Mutating a minibinder against an NADH flavin reductase

The target is flavin reductase (NADH) from Pseudomonadota, possibly a single domain of it.

Target sequence: MGMSDSVAFKTAMRRVPAPVTVISAAHRGERRGLTATAVCSVSAEPPQLLVCVNKRVRAHDAIGLAGYFGVNYLSHGQADVAHAFSSPSGAPGARFETGDWTEGETGAPLLRDALATFECRVVQAVDGGTHTLYIGEIVGMTDRDDLSLLYKSGLFSAA

Starting binder sequence: GVTWEDIQDLLFELLDIMDDPDFNAKQFKIIKEGMQEFFKMMEEGASVEELVETLKEVKKEAKAAAGSDAKKKDYDEQEYKDLKFAIFILIN

Structure prediction before any mutation:
């Protein structure tokens, strides 16, 4: 097994607990989103986040074309939202019927009762092969005092 | 050669099968058991090639079970959602 063995990498990553998010966008009135764990902080000045988005999900092109996106960190009680956004197919509008979604200043959908929301302007898109890395500067945010929804090796938990 | 991208393609296909309005309990059993074997094989250090062959067989069996006499949605809804999520996270 080499250092870049993809199976070993994926197996190891499954051991790491991760906060669950929904990444959301809208383009020409069509709302898109996906459940994701590949989100991280980039900087505080300016405040920036990075999201890693599979090129095959519909939200990918919506983010790129809109130039804005939401990052919605889920609270422990929002596993139903996580499930709703865990499908590559299906009618885009139907998944937004789960959760209480509002519209940010950019038009990006934002989840009202999320643990935290970050409304982001895309400042860089980096080609990662099967994924695009979108770096976004924060233009709006909310947070609340609640427990986070985490995922590890097939199991949700709260912290 | 065979890469993790081939695994992703097959996982997308399994999600498409699960999202079909006519998805049935026999298909669910096949995919559930196939994914249990898939994760076990990952833990045991299986190669990408071995994993791809496993998923190809799961897909073949699940497609062959389409239109069976098994009732649509006759499976545990929570297990269905959890399985879909587990597959989706592997892709993303």

All structures and effects described here come from computation, and none has been confirmed by experiment.

The first step is E43D, in helix 2 of the binder, where Glu43 forms a salt bridge with the target's Arg15. The mutation is predicted to be neutral, so the starting design stays as the baseline. Aspartate keeps the charge but is a carbon shorter, and it only grazes the target's Thr11, Arg14 and Arg15. The lost bridge apparently contributes little.

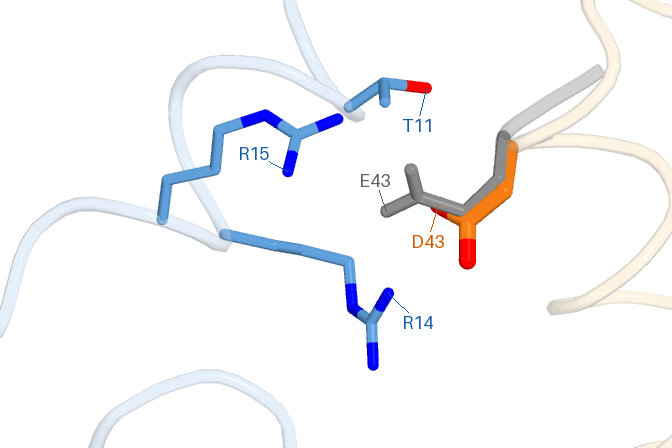
E43D beside Thr11, Arg14 and Arg15, with the old side chain in gray, the new one in orange and target residues in blue. The close-ups each come from a single predicted structure, whose polar contacts are dashed; only those that persist from model to model count as bonds in the text.

Next is Q78R in helix 4, where the binder's Gln78 brushes the target's His83. The modelled interaction stays about the same, and the mutation is dropped. Arg78 finds no lasting partner, which probably explains the indifference, although the binder's Phe85 picks up a contact with target Val20.

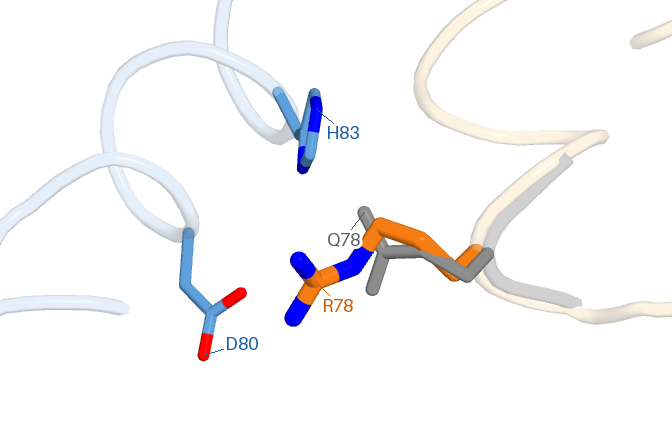
Q78R with the target's Asp80 and His83.

E5T replaces a helix 1 glutamate that rests against the target's Thr130. There is no real predicted change, and Glu5 stays. The shorter threonine hardly reaches Thr130, suggesting that this contact is dispensable.

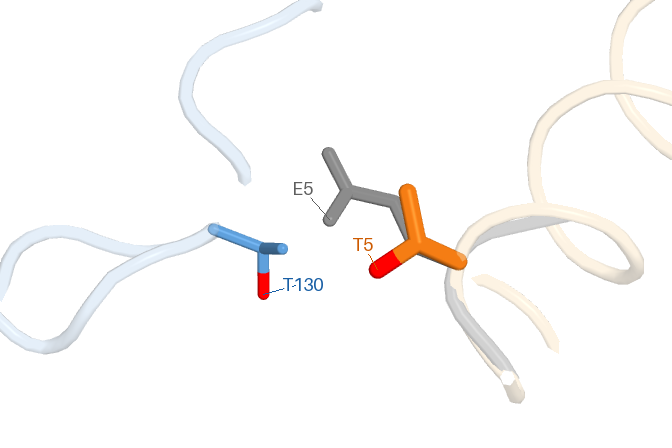
E5T next to target Thr130.

M42E alters a helix 2 methionine that lies against the target's Lys10 and Thr11. It is predicted to be deleterious and is discarded. Glu42 contacts target Val7 and forms a salt bridge with Arg14, while binder Ile91 gains a backbone hydrogen bond to target His131. However, the original packing is gone, and binder Val48 loses its contact with target Val7. A new charge pair probably cannot repay the loss of nonpolar packing along this target helix.

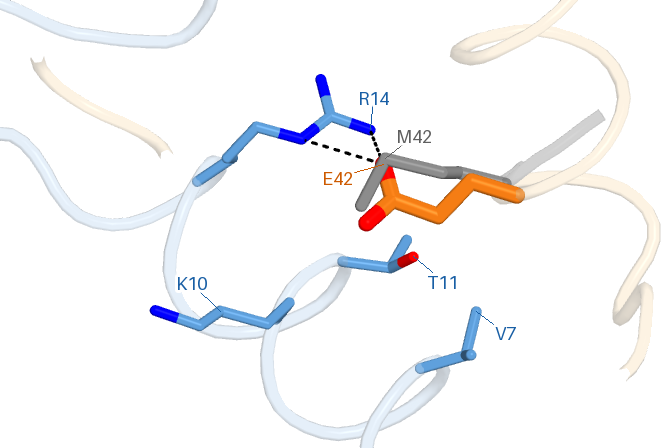
M42E among the target's Val7, Lys10, Thr11 and Arg14.

A46K falls in a binder loop, where Ala46 has only a glancing contact with target Val7. The prediction is neutral, leaving the baseline as it is. Lysine makes the same marginal contact, so its extra length and charge likely face solvent.

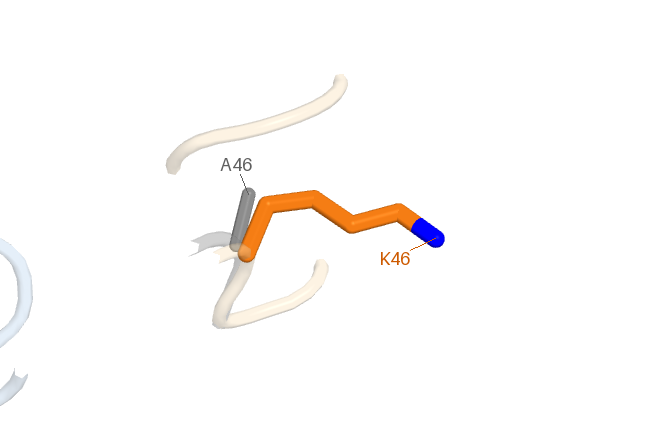
A46K, with no target residue near enough to draw.

F85M changes a helix 4 residue nestled among the target's Thr35, Ala82, His83, Ser86, Tyr151 and Phe156. The modelled interaction gets stronger, and this design becomes the baseline. Met85 touches the same residues, so the contacts alone do not explain the gain. One possibility is that a nonaromatic side chain fits the pocket more comfortably than a rigid ring.

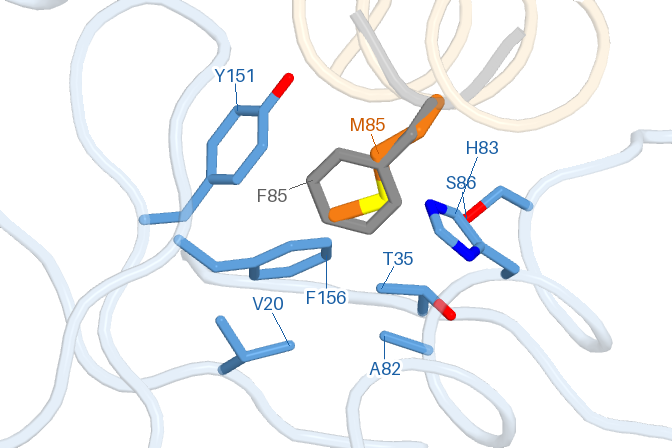
F85M with the target's Val20, Thr35, Ala82, His83, Ser86, Tyr151 and Phe156.

I7V shortens a helix 1 residue that has no persistent contact with the target. The effect is predicted to be neutral, and Ile7 is retained. Valine also stays clear of the target, so the interface presumably does not notice the missing carbon.

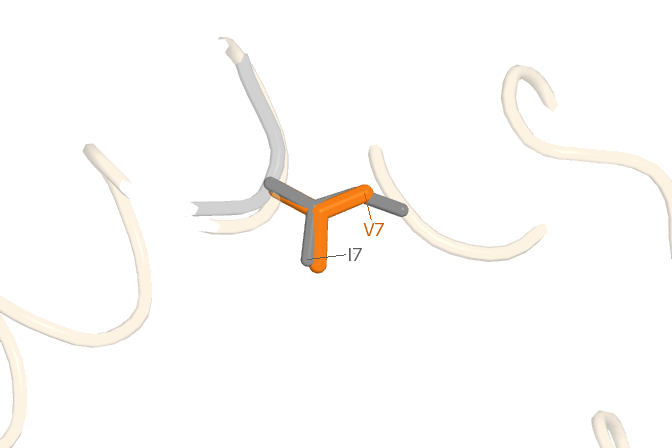
I7V, which has no target residue close enough to show.

The next step combines Q78L/A86E/N92Q. In helix 4, Gln78 and Ala86 lightly touch the target's His83 and Tyr151, respectively, while the terminal Asn92 skims its Lys10, Thr35, Asn54 and His131. The result is a predicted gain, and all three mutations are carried forward. Leu78 still only brushes His83, but Glu86 forms a salt bridge with target Arg14 and rests on Gly154, and Gln92 makes a backbone hydrogen bond to His131. Binder Met85 loses its contact with target Thr35. The new polar links are a plausible cause, though no single mutation can be credited.

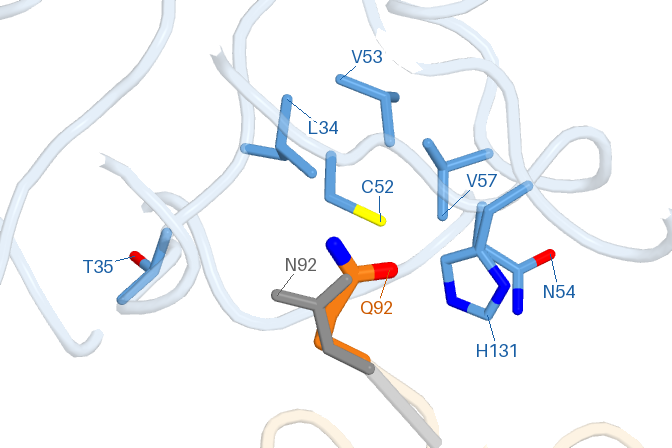
N92Q, one of this step's mutations, near target residues including Leu34, Thr35, Asn54 and His131.

I91L acts at the end of helix 4, where Ile91 sits loosely by the target's Asn54 and His131. This is predicted to be beneficial and joins the baseline. Leu91 makes backbone hydrogen bonds with both residues. Its neighbor Gln92 gives up His131, gaining a backbone hydrogen bond to target Lys10, a contact with Ala36 and a hydrogen bond to the backbone of Thr37. Leucine branches farther from the main chain than isoleucine, which may let the binder's tail settle into a better bonding position.

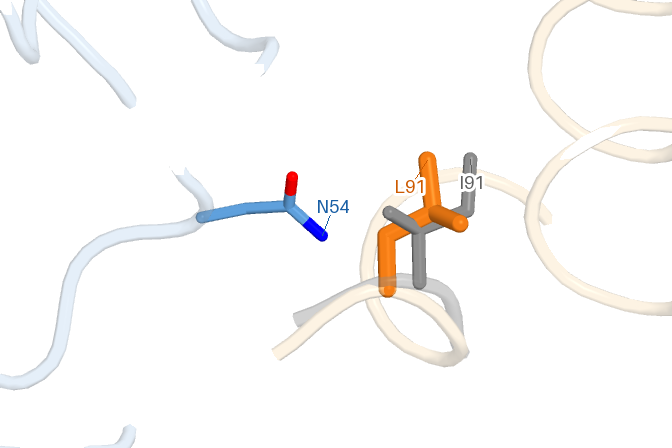
I91L beside the target's Asn54.

E86D shortens the binder glutamate that pairs with target Arg14 and lies on Gly154. The modelled interaction is essentially unchanged, so Glu86 remains. Asp86 keeps the salt bridge and hydrogen bonds to target Tyr151, while binder Met85 loses touch with target His83. Either acid seems able to serve Arg14 from here.

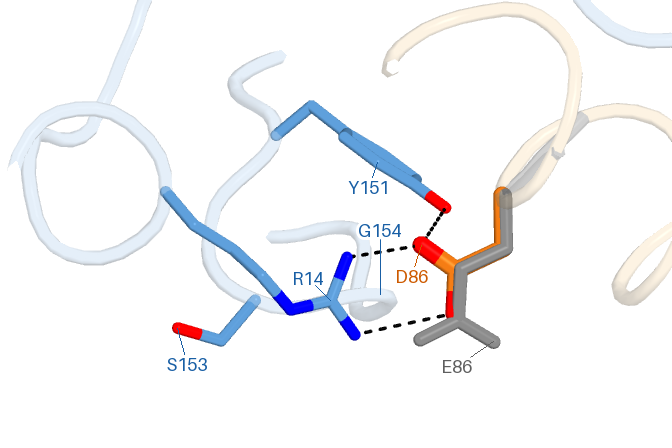
E86D with the target's Arg14, Tyr151, Ser153 and Gly154.

E43M removes the charge from the binder residue bridging to target Arg15. It brings neither a predicted gain nor a loss and is not kept. Met43 only grazes the target's Thr11 and Arg15, and binder Met42 adds a backbone hydrogen bond to Thr11. As with aspartate, the Arg15 bridge looks optional.

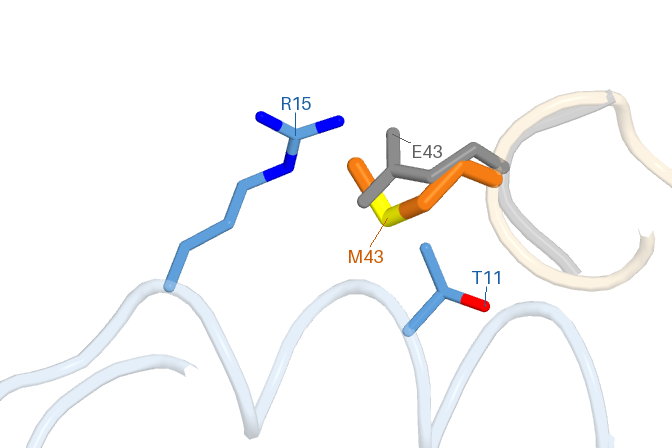
E43M near target Thr11 and Arg15.

Q8L/S47N/E86Y comes next. Gln8 in helix 1 hydrogen bonds to the target's Asn54, the loop residue Ser47 brushes its Val7, and Glu86 engages its Arg14 and Gly154. The modelled interaction gets weaker, and the baseline stands. Leu8 leans on target Thr130 instead, Asn47 remains marginal, and Tyr86 keeps Gly154 but cannot form the salt bridge. Binder Gln92 regains its bond to target His131, while Met42 loses a contact it has in the baseline with target Val7. Removing the polar partners of Asn54 and Arg14 is the likely cost, but the mutations' shares cannot be separated.

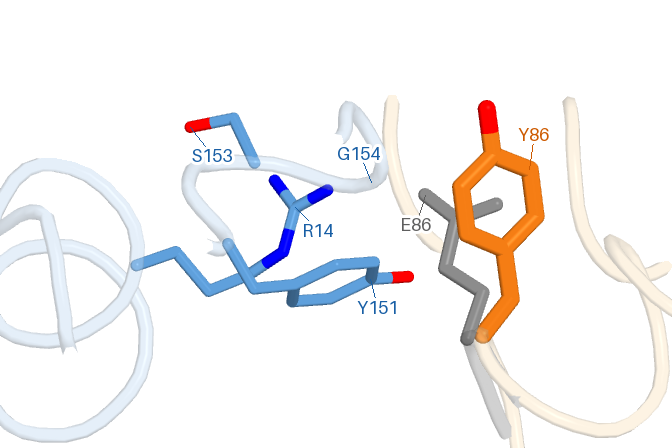
E86Y, part of this combination, with the target's Arg14, Tyr151, Ser153 and Gly154.

D9S replaces a helix 1 aspartate that forms a salt bridge with target Arg56. The mutation is predicted to be neutral, and Asp9 stays. Ser9 still hydrogen bonds to Arg56, so a small polar partner appears sufficient.

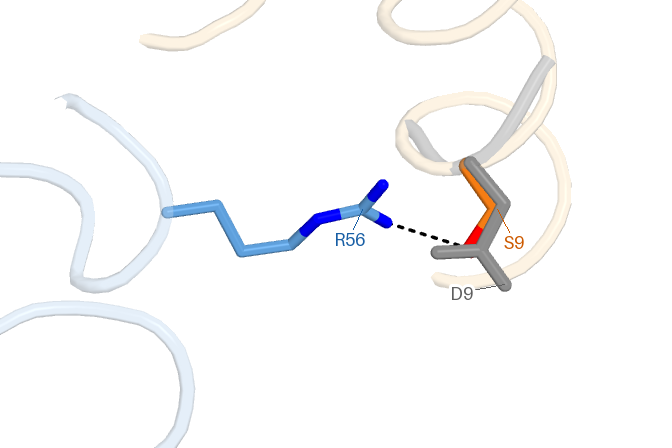
D9S next to the target's Arg56.

In F12Y/E86I/I89S, helix 1's Phe12 starts out against the target's Asn54, Arg56, Val57 and Pro88. In helix 4, Glu86 holds target Arg14 and Gly154, and Ile89 lies on Tyr151. The outcome is a large predicted loss, and the set is rejected. Tyr12 keeps only Arg56 and Pro88, Ile86 loses the bridge and merely skims Tyr151 and Gly154, and Ser89 still touches Tyr151. Elsewhere, binder Trp4, Gln8 and Met85 lose target Ser6, Asn54 and Ala82, respectively, although binder Asp19 and Lys84 gain hydrogen bonds to target Ser89 and Ser87. Adding hydroxyls at nonpolar contacts while removing a charge pair may unsettle the whole interface, but no one mutation can be blamed.

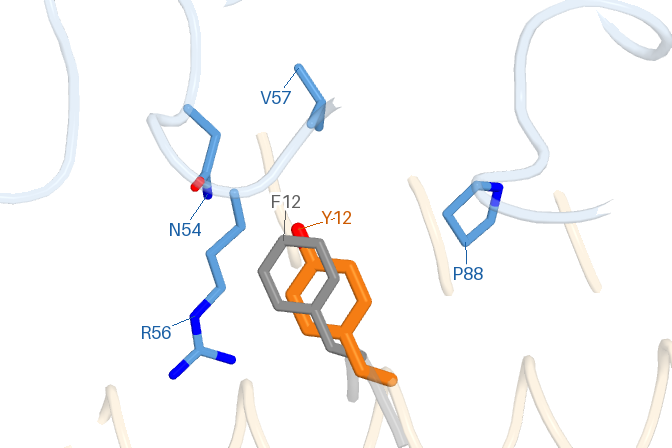
F12Y, from this set of mutations, with the target's Asn54, Arg56, Val57 and Pro88.

M85L revisits the pocket where binder Met85 meets the target's Thr35, Ala82, His83, Ser86, Tyr151 and Phe156. The prediction shows little difference, so methionine is kept. Leu85 retains these contacts except for Ala82. That fits a preference for a medium-sized, nonaromatic hydrophobic residue, without a specific need for sulfur.

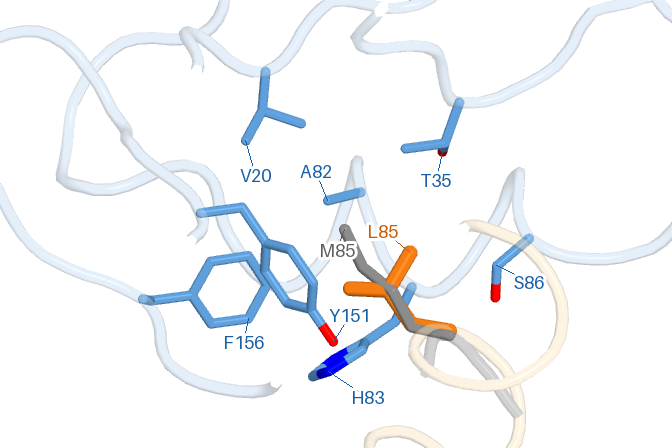
M85L amid the target's Val20, Thr35, Ala82, His83, Ser86, Tyr151 and Phe156.

E49Y changes a helix 3 glutamate with no regular target contact. The modelled interaction holds level, and the mutation is not adopted. Tyr49 finds no stable partner either, probably because this position lies outside the interface.

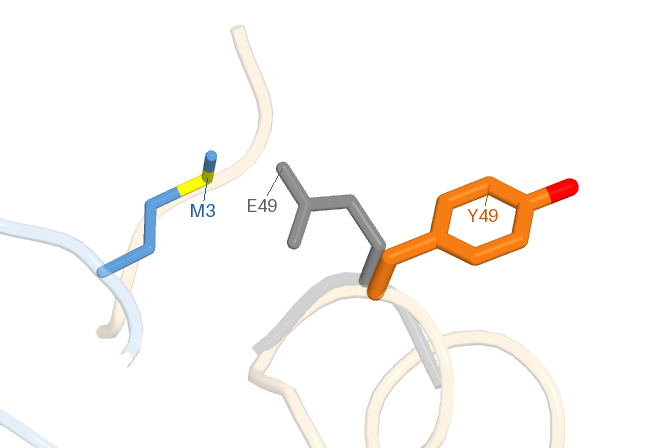
E49Y with the target's Met3.

The best design overall is the baseline reached with I91L, carrying Q78L/F85M/A86E/I91L/N92Q. Its modelled interaction is much stronger than the starting design's, and its interface is predicted with confidence.

Final binder sequence: GVTWEDIQDLLFELLDIMDDPDFNAKQFKIIKEGMQEFFKMMEEGASVEELVETLKEVKKEAKAAAGSDAKKKDYDELEYKDLKMEIFILLQ

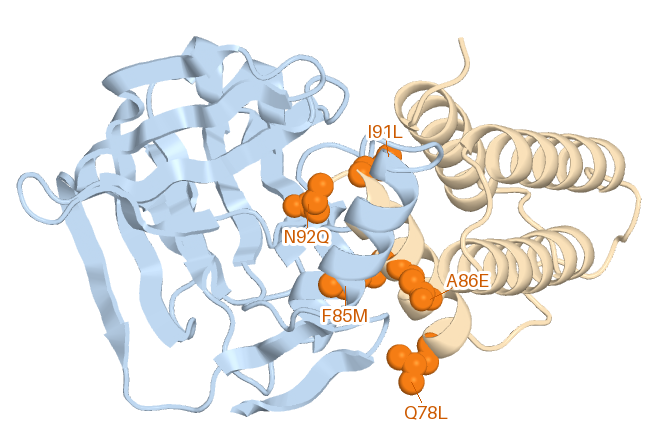
The final complex, with the target in pale blue, the binder in pale orange and side chains that differ from the start as orange spheres.

Against this target, the predictions favor a well-fitted helix 4 and tail. Binder position 85 does best with methionine or leucine in the pocket by target Tyr151 and Phe156. Leucine at 91 is preferred to isoleucine, seemingly because it helps the tail hydrogen bond to the target, with Gln92 reaching the backbone of Thr35 and Thr37. Either acid at 86 pairs with target Arg14, although that bridge is only ever added or removed alongside other mutations. On helix 2, methionine at 42 suits the target's Val7, Lys10 and Thr11 better than an acid.

The models also support keeping binder Gln8 for its hydrogen bond to target Asn54, and Phe12 and Ile89 for nonpolar packing, with the caveat that these are changed only in groups. Binder Trp4 and Phe88 make broad contacts but are untested. Positions 5, 7, 9, 43, 46, 49 and 78 tolerate the substitutions tried, without predicted benefit. The main things to avoid appear to be trading nonpolar packing for charged or polar groups, and stripping the target's Arg14 and Asn54 of their polar partners.